# Mutating an antibody Fv against an anti-sigma factor antagonist

The starting design was an antibody Fv, a pair of heavy-chain and light-chain variable domains, modelled against an anti-sigma factor antagonist from Bacillota. All structures and outcomes here were computed rather than measured, with each effect judged by how a structure prediction model rated the interface.

Target sequence: MNVTERTVGDIAIVAIEGRLDANTSGVLEGTFVQLVEQGRTKFIFNLSKLDYVSSAGLRILLVAAKKMKALKGSLALIEMTDNVREVFDMSGFSAIFSIYATEAEATQALSE

Starting design: VH: EVQLVQSGAEVKKPGESLKISCKGSGYTSTLFFIGWVRQMPGKGLEWMGDILLANSRAYYSEKFKVQVTISADKSISTAYLQWSSLKASDTAMYYCAREEPKTTPYLLYWGQGTLVTVSS VL: DIVMTQTPLSLSVTPGQPASISCRSSQSLVNFFDGDDLHWYLQKPGQSPQLLIYEASNRFEGVPDRFSGSGSGTDFTLKISRVEAEDVGVYYCMQSLQLPYTFGQGTKVEIK

A model of the two together, with the target as the first chain:
Amino acid sequence: MNVTERTVGDIAIVAIEGRLDANTSGVLEGTFVQLVEQGRTKFIFNLSKLDYVSSAGLRILLVAAKKMKALKGSLALIEMTDNVREVFDMSGFSAIFSIYATEAEATQALSE
Amino acid sequence: EVQLVQSGAEVKKPGESLKISCKGSGYTSTLFFIGWVRQMPGKGLEWMGDILLANSRAYYSEKFKVQVTISADKSISTAYLQWSSLKASDTAMYYCAREEPKTTPYLLYWGQGTLVTVSS
Amino acid sequence: DIVMTQTPLSLSVTPGQPASISCRSSQSLVNFFDGDDLHWYLQKPGQSPQLLIYEASNRFEGVPDRFSGSGSGTDFTLKISRVEAEDVGVYYCMQSLQLPYTFGQGTKVEIK
Repeated sequence: MNVTERTVGDIAIVAIEGRLDANTSGVLEGTFVQLVEQGRTKFIFNLSKLDYVSSAGLRILLVAAKKMKALKGSLALIEMTDNVREVFDMSGFSAIFSIYATEAEATQALSE
Repeated sequence: EVQLVQSGAEVKKPGESLKISCKGSGYTSTLFFIGWVRQMPGKGLEWMGDILLANSRAYYSEKFKVQVTISADKSISTAYLQWSSLKASDTAMYYCAREEPKTTPYLLYWGQGTLVTVSS
Repeated sequence: DIVMTQTPLSLSVTPGQPASISCRSSQSLVNFFDGDDLHWYLQKPGQSPQLLIYEASNRFEGVPDRFSGSGSGTDFTLKISRVEAEDVGVYYCMQSLQLPYTFGQGTKVEIK
């Protein structure tokens, strides 16, 4: 699993590639924690290259959402594949997250 | 232990500017909020807004958004509440308080208060 | 804005007797991540407010066990099992579910 990051304005864009499960979630968590400690409070997680997410992987995304709420920040998820979206829908997580099709839509929503 | 010390009482005239301070000690992180609470004479508590020290982003109650500016200097662990033009109706006690960054934030440590009196 | 309504607004209590204060919110205070976003404060005469109860029912460190909080959703209660002279002051409930955070009107507790 690979995690890359870039910045657009005050928004951190984190791209997640591969599988997100109990064995790989530490990479995402470490990147996220480091950015939060730098004072970042607006995030877009790009899921376009995310092939698989387990329940352990969903829990890390919940931790990130909870942290952003605690800091009065924002977390958006973009470009979900159909199978990842199905996992979110079946788990009831679609109601928790701000989900957009594209980075442009998420950027506009978080720029307020 | 965390302590919040506010600047001293102020007596001002309408139209004057004012900046009061809230200095914290005992902190090891800037990932927390300092909130401001107004108490008018004989009245209850009103949350005015807060600021996250780590990035200086302020959040306001709409009632106060155009009346005051909340700012911070994290290098000296200090938050500020500022008026550009005071009114007699701004006469009140102003408290600062530390809010922990939780999904259920609450006002944990309170400053001693700053009495602001605005009279013509 | 979420409106917080306290009853009674004033309470005169014989020492050693119980006291009960009600707080009602205009909408549910249930948080998806945590319990209820309802907190209780005491402001003693001439002092700053101090935290008593957080998240509806948790006593803050150092608060005597004669103080207890209960309720959920829209209806909350603070109880003092045996009122003492040091309990005199104004009690406030506060919601932190959404901005702006709002307080109840306060309940003044006196000894008669």

Residues are numbered sequentially along each chain, without a standard antibody numbering scheme.

In the starting model, several loops met around target K72. Heavy-chain D50 and E99 formed salt bridges with it, light-chain Y101 hydrogen-bonded to it, and heavy-chain Y59 hydrogen-bonded to its backbone. Heavy-chain F33 and Y59 and light-chain L99 lay against it, while heavy-chain F33, L52 and P101 touched the neighbouring target L71.

On one side, heavy-chain N55 hydrogen-bonded to target T41 and the backbone of target G39, and heavy-chain R57 sat near the like charge of target K42. On the other, light-chain F33 covered target A65, K66 and K69, and heavy-chain T103 touched the same two lysines. Light-chain D34 formed a salt bridge with target K66, and light-chain F32 rested on target I96.

Each variant was compared with its parent, the best design up to that point.

## 1. Light-chain L to E at position 99

Changing L to E at position 99, in CDR-L3, gave a better predicted binder. Leucine had simply rested against target K72; glutamate kept that contact and added a salt bridge. Heavy-chain E99 lost its own bridge to the lysine, so the charge pairing had moved between chains. The light chain may have offered the better-placed carboxylate. This variant became the parent.

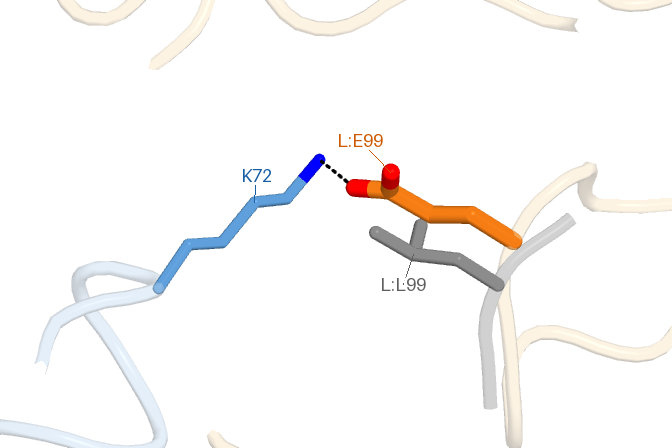
Light-chain L to E at position 99 beside target K72, with the old side chain gray, the new one orange and the target blue. The close-ups each come from a single predicted structure, whose polar contacts are dashed; the text counts only contacts that most of the models share.

## 2. Heavy-chain N to E at position 55

The variant with N to E at position 55, in CDR-H2, ranked far worse. Asparagine had nestled against target G39 and hydrogen-bonded to its backbone. The variant could not be placed reliably on the target, so its contacts were unknown. Glutamate is longer, charged and lacks asparagine's side-chain hydrogen-bond donor, any of which might have mattered. The parent was kept.

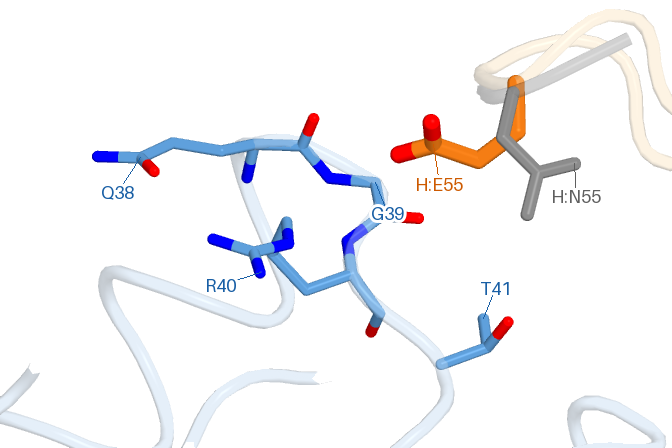
Heavy-chain N to E at position 55, laid onto the parent's pose near target Q38, G39, R40 and T41.

## 3. Heavy-chain P to V at position 101

With P to V at position 101, in CDR-H3, the modelled interaction got weaker. Proline had touched target L71, and valine touched both L71 and A70, so the contacts alone did not explain the loss. Proline restricts the backbone and may have held the loop in a useful shape. It stayed in the design.

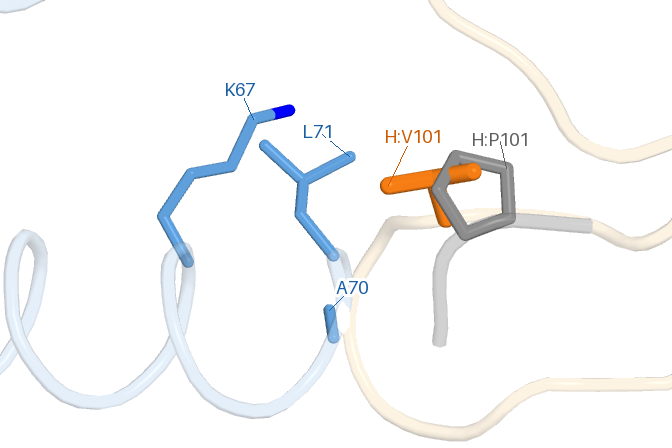
Heavy-chain P to V at position 101, with target K67, A70 and L71.

## 4. Heavy-chain R to Q at position 57

The mutation of R to Q at position 57, in CDR-H2, came out behind in the prediction. It removed the positive charge near target K42, but glutamine found no consistent contact of its own. Elsewhere, heavy-chain L31 gained contact with target E37, and light-chain F33 lost contact with target A65. Relieving an apparent repulsion was evidently not enough to offset what arginine offered, and the mutation was dropped.

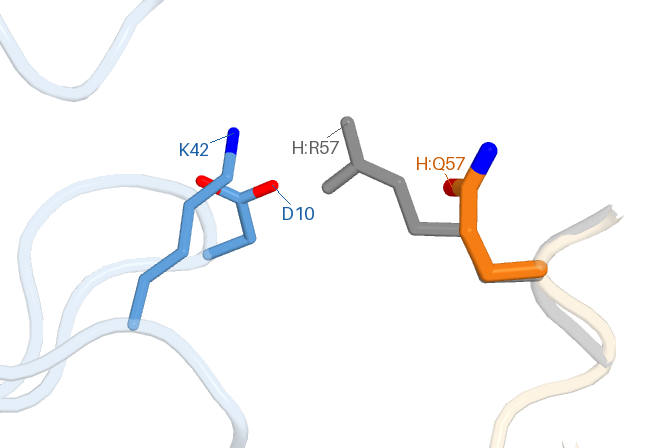
Heavy-chain R to Q at position 57, with target D10 and K42.

## 5. Light-chain F to W at position 33

The modelled interaction got stronger with F to W at position 33, in CDR-L1. Phenylalanine had covered target A65, K66 and K69. Tryptophan kept these and also reached target L62 and I96. This helical patch combines hydrophobic side chains with the nonpolar stems of lysines, and the broader indole ring probably covered it more fully. The mutation joined light-chain E99 in the new parent.

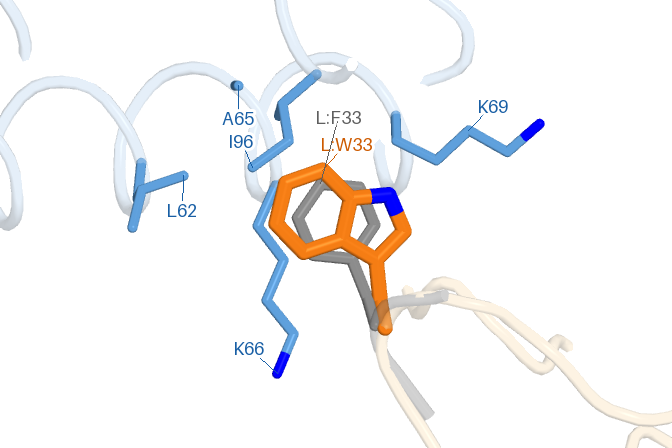
Light-chain F to W at position 33, with target L62, A65, K66, K69 and I96.

## 6. Heavy-chain R to H at position 57

Changing R to H at position 57 produced a poorer predicted binder. In this parent's model, arginine formed a salt bridge with target D10 while still lying near target K42. Histidine lost that bridge and only grazed target T41. Being shorter and mostly uncharged, it may have shared glutamine's limitations. Arginine was retained.

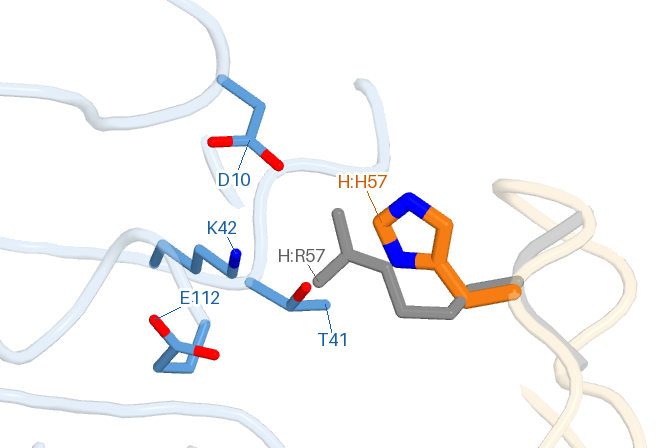
Heavy-chain R to H at position 57, with target D10, T41, K42 and E112.

## 7. Heavy-chain T to S at position 103

The variant carrying T to S at position 103, in CDR-H3, ranked worse. Threonine had leaned on target K66 and K69, whereas serine reached only K66. Both have a hydroxyl, so threonine's extra methyl group probably supplied useful packing against the second lysine. The parent stayed as it was.

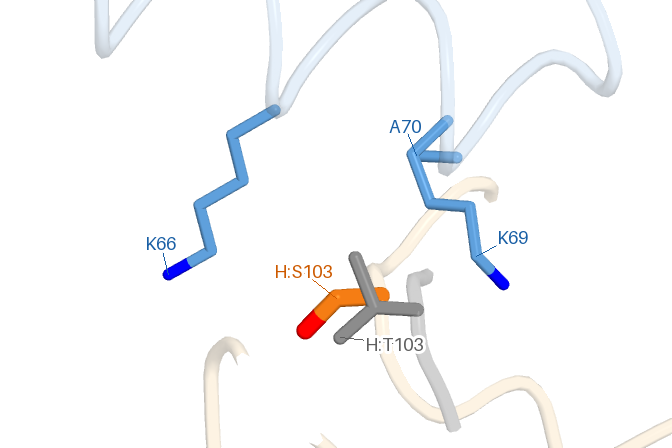
Heavy-chain T to S at position 103, with target K66, K69 and A70.

## 8. Heavy-chain N to Q at position 55

With N to Q at position 55, the modelled interaction got much weaker. Glutamine preserved both the contact with target G39 and the hydrogen bond to its backbone, but lost the hydrogen bond to target T41. It carries the same amide one methylene farther out, which suggested that this site was sensitive to length. The mutation was not carried forward.

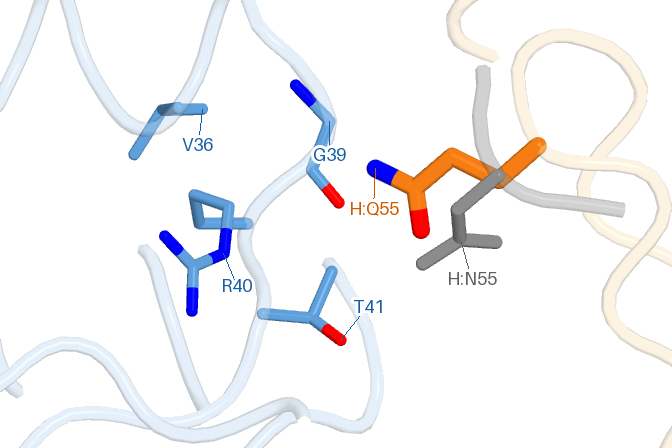
Heavy-chain N to Q at position 55, with target V36, G39, R40 and T41.

## 9. Heavy-chain Y to W at position 59

The mutation of Y to W at position 59, in CDR-H2, came out about level in the prediction. Tryptophan still lay against target K72 but lacked tyrosine's hydrogen bond to that residue's backbone. Heavy-chain R57 bonded to the backbone instead, so gains and losses may have roughly cancelled. The parent kept its tyrosine.

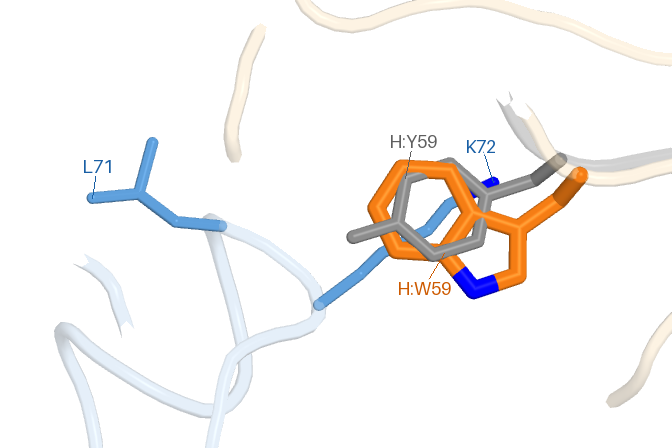
Heavy-chain Y to W at position 59, with target L71 and K72.

## 10. Heavy-chain K to L at position 102

Changing K to L at position 102, in CDR-H3, gave a far poorer predicted binder. Lysine had only brushed target A70, and leucine settled against target L71. However, heavy-chain N55 lost its hydrogen bond to target T41, and heavy-chain T103 lost contact with target K69. The new hydrophobic contact may have shifted the loop or the whole Fv at their expense. Lysine remained.

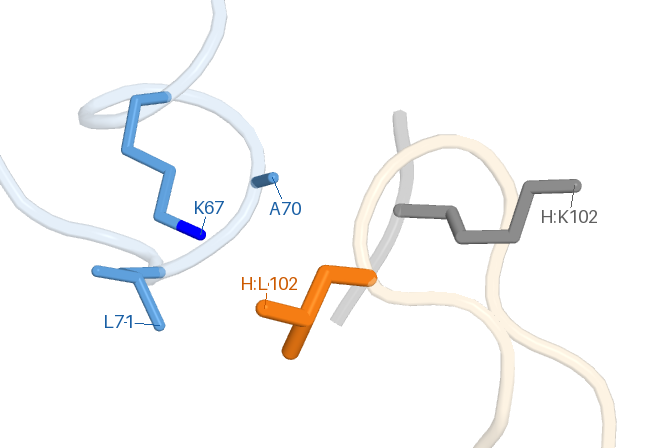
Heavy-chain K to L at position 102, with target K67, A70 and L71.

## 11. Heavy-chain Y to F at position 59

The variant with Y to F at position 59 came out ahead in the prediction. Phenylalanine stayed against target K72, and with the hydroxyl gone, heavy-chain R57 took over the hydrogen bond to that backbone. Tryptophan had produced the same exchange without a gain, so the exchange alone could not explain the result. The smaller ring may have fitted the space more comfortably. This variant became the parent, retaining both light-chain mutations.

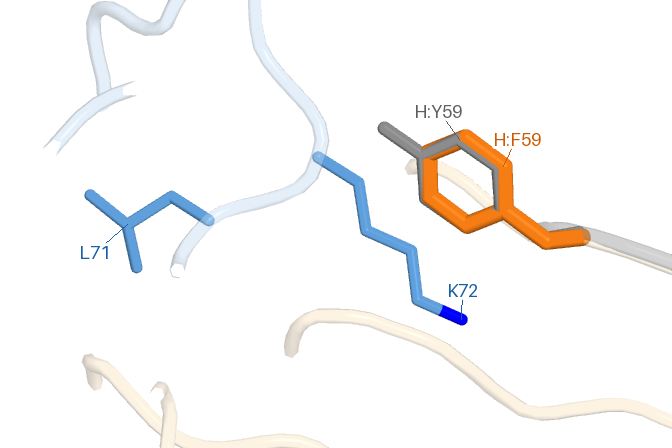
Heavy-chain Y to F at position 59, with target L71 and K72.

## 12. Heavy-chain N to H at position 55

The mutation of N to H at position 55 was expected to hurt considerably. Histidine maintained the packing and backbone hydrogen bond at target G39, but touched target T41 without hydrogen-bonding to it. Glutamine had lost the same bond. Together with the glutamate result, this suggested that a short amide was particularly suited to bridging the two target residues. The parent was unchanged.

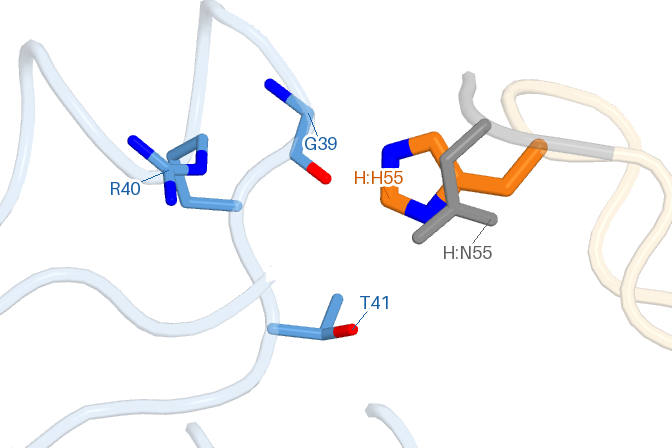
Heavy-chain N to H at position 55, with target G39, R40 and T41.

## 13. Heavy-chain R to Y at position 57

With R to Y at position 57, the design ranked far worse. The parent's arginine, still close to target K42, had hydrogen-bonded to the backbone of target K72. The prediction gave no dependable placement for the variant, leaving no new contacts to interpret. As with glutamine and histidine, losing arginine's flexible reach or its charge was a plausible cause. The variant was set aside.

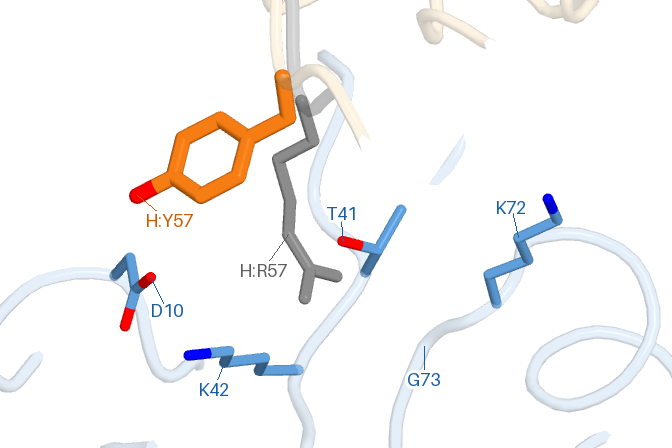
Heavy-chain R to Y at position 57, laid onto the parent's pose near target D10, T41, K42, K72 and G73.

## 14. Heavy-chain D to Y at position 50

The variant with D to Y at position 50, in CDR-H2, fell far behind in the prediction. Aspartate's salt bridge with target K72 gave way to simple packing. Heavy-chain E99 regained its bridge to that lysine, and light-chain W33 recovered a contact with target K69 that was absent in this parent. Meanwhile, heavy-chain L31 lost target V36 and E37, and heavy-chain L52 lost target L71. Besides removing a charge, the bulky ring probably displaced its neighbours. Aspartate was kept.

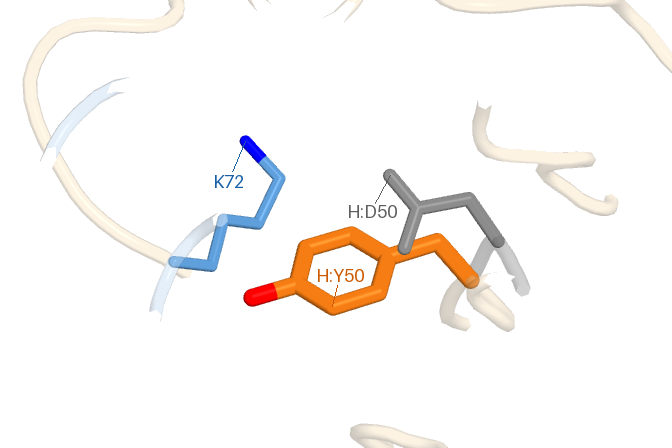
Heavy-chain D to Y at position 50, with target K72.

## 15. Heavy-chain L to W at position 31

Changing L to W at position 31, in CDR-H1, weakened the modelled interaction. Leucine had touched target V36 and E37; tryptophan kept both and added target G39 and L71. These contacts did not account for the decline, although the large ring may have fitted awkwardly on this partly polar surface. Leucine stayed.

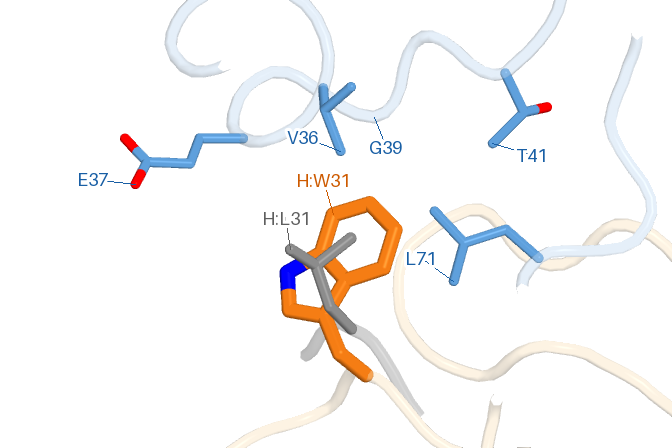
Heavy-chain L to W at position 31, with target V36, E37, G39, T41 and L71.

## The final design and what this target wants

The best design was variant 11, which ranked far better than the start. It carried light-chain L to E at position 99, light-chain F to W at position 33 and heavy-chain Y to F at position 59.

Final design: VH: EVQLVQSGAEVKKPGESLKISCKGSGYTSTLFFIGWVRQMPGKGLEWMGDILLANSRAFYSEKFKVQVTISADKSISTAYLQWSSLKASDTAMYYCAREEPKTTPYLLYWGQGTLVTVSS VL: DIVMTQTPLSLSVTPGQPASISCRSSQSLVNFWDGDDLHWYLQKPGQSPQLLIYEASNRFEGVPDRFSGSGSGTDFTLKISRVEAEDVGVYYCMQSLQEPYTFGQGTKVEIK

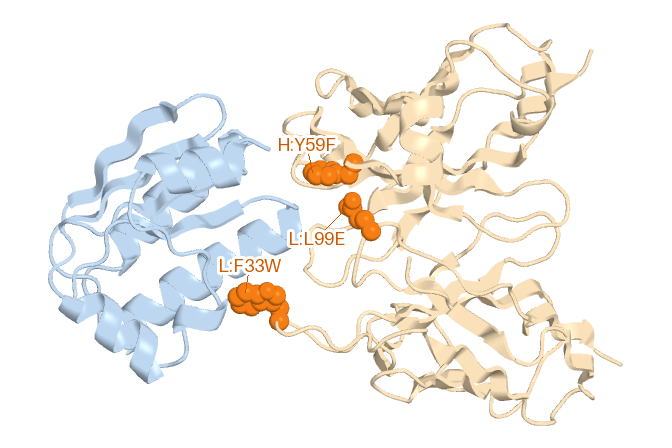
The whole final complex, with the target pale blue, the binder pale orange and the side chains that differ from the start as orange spheres.

The predictions favored surrounding target K72 with acidic and aromatic side chains: carboxylates at heavy-chain 50 and light-chain 99, and phenylalanine at heavy-chain 59. Heavy-chain F33 and light-chain Y101 completed that site but were never varied. On the helical patch of target L62, A65, K66 and I96, the predictions favored a broad ring at light-chain 33, alongside the untested light-chain F32 and D34.

In the heavy chain, they also favored the short amide of N55 for target G39 and T41, the long, charged R57 despite nearby target K42, the rigid P101 against target L71, and the methyl-bearing T103 against target K66 and K69.

The changes to avoid, according to the predictions, were larger side chains at heavy-chain 55, bulky rings at heavy-chain 31, 50 and 57, and leucine in place of heavy-chain K102. Touching more of the target did not by itself make a better predicted binder, especially when existing hydrogen bonds and packing were lost in exchange.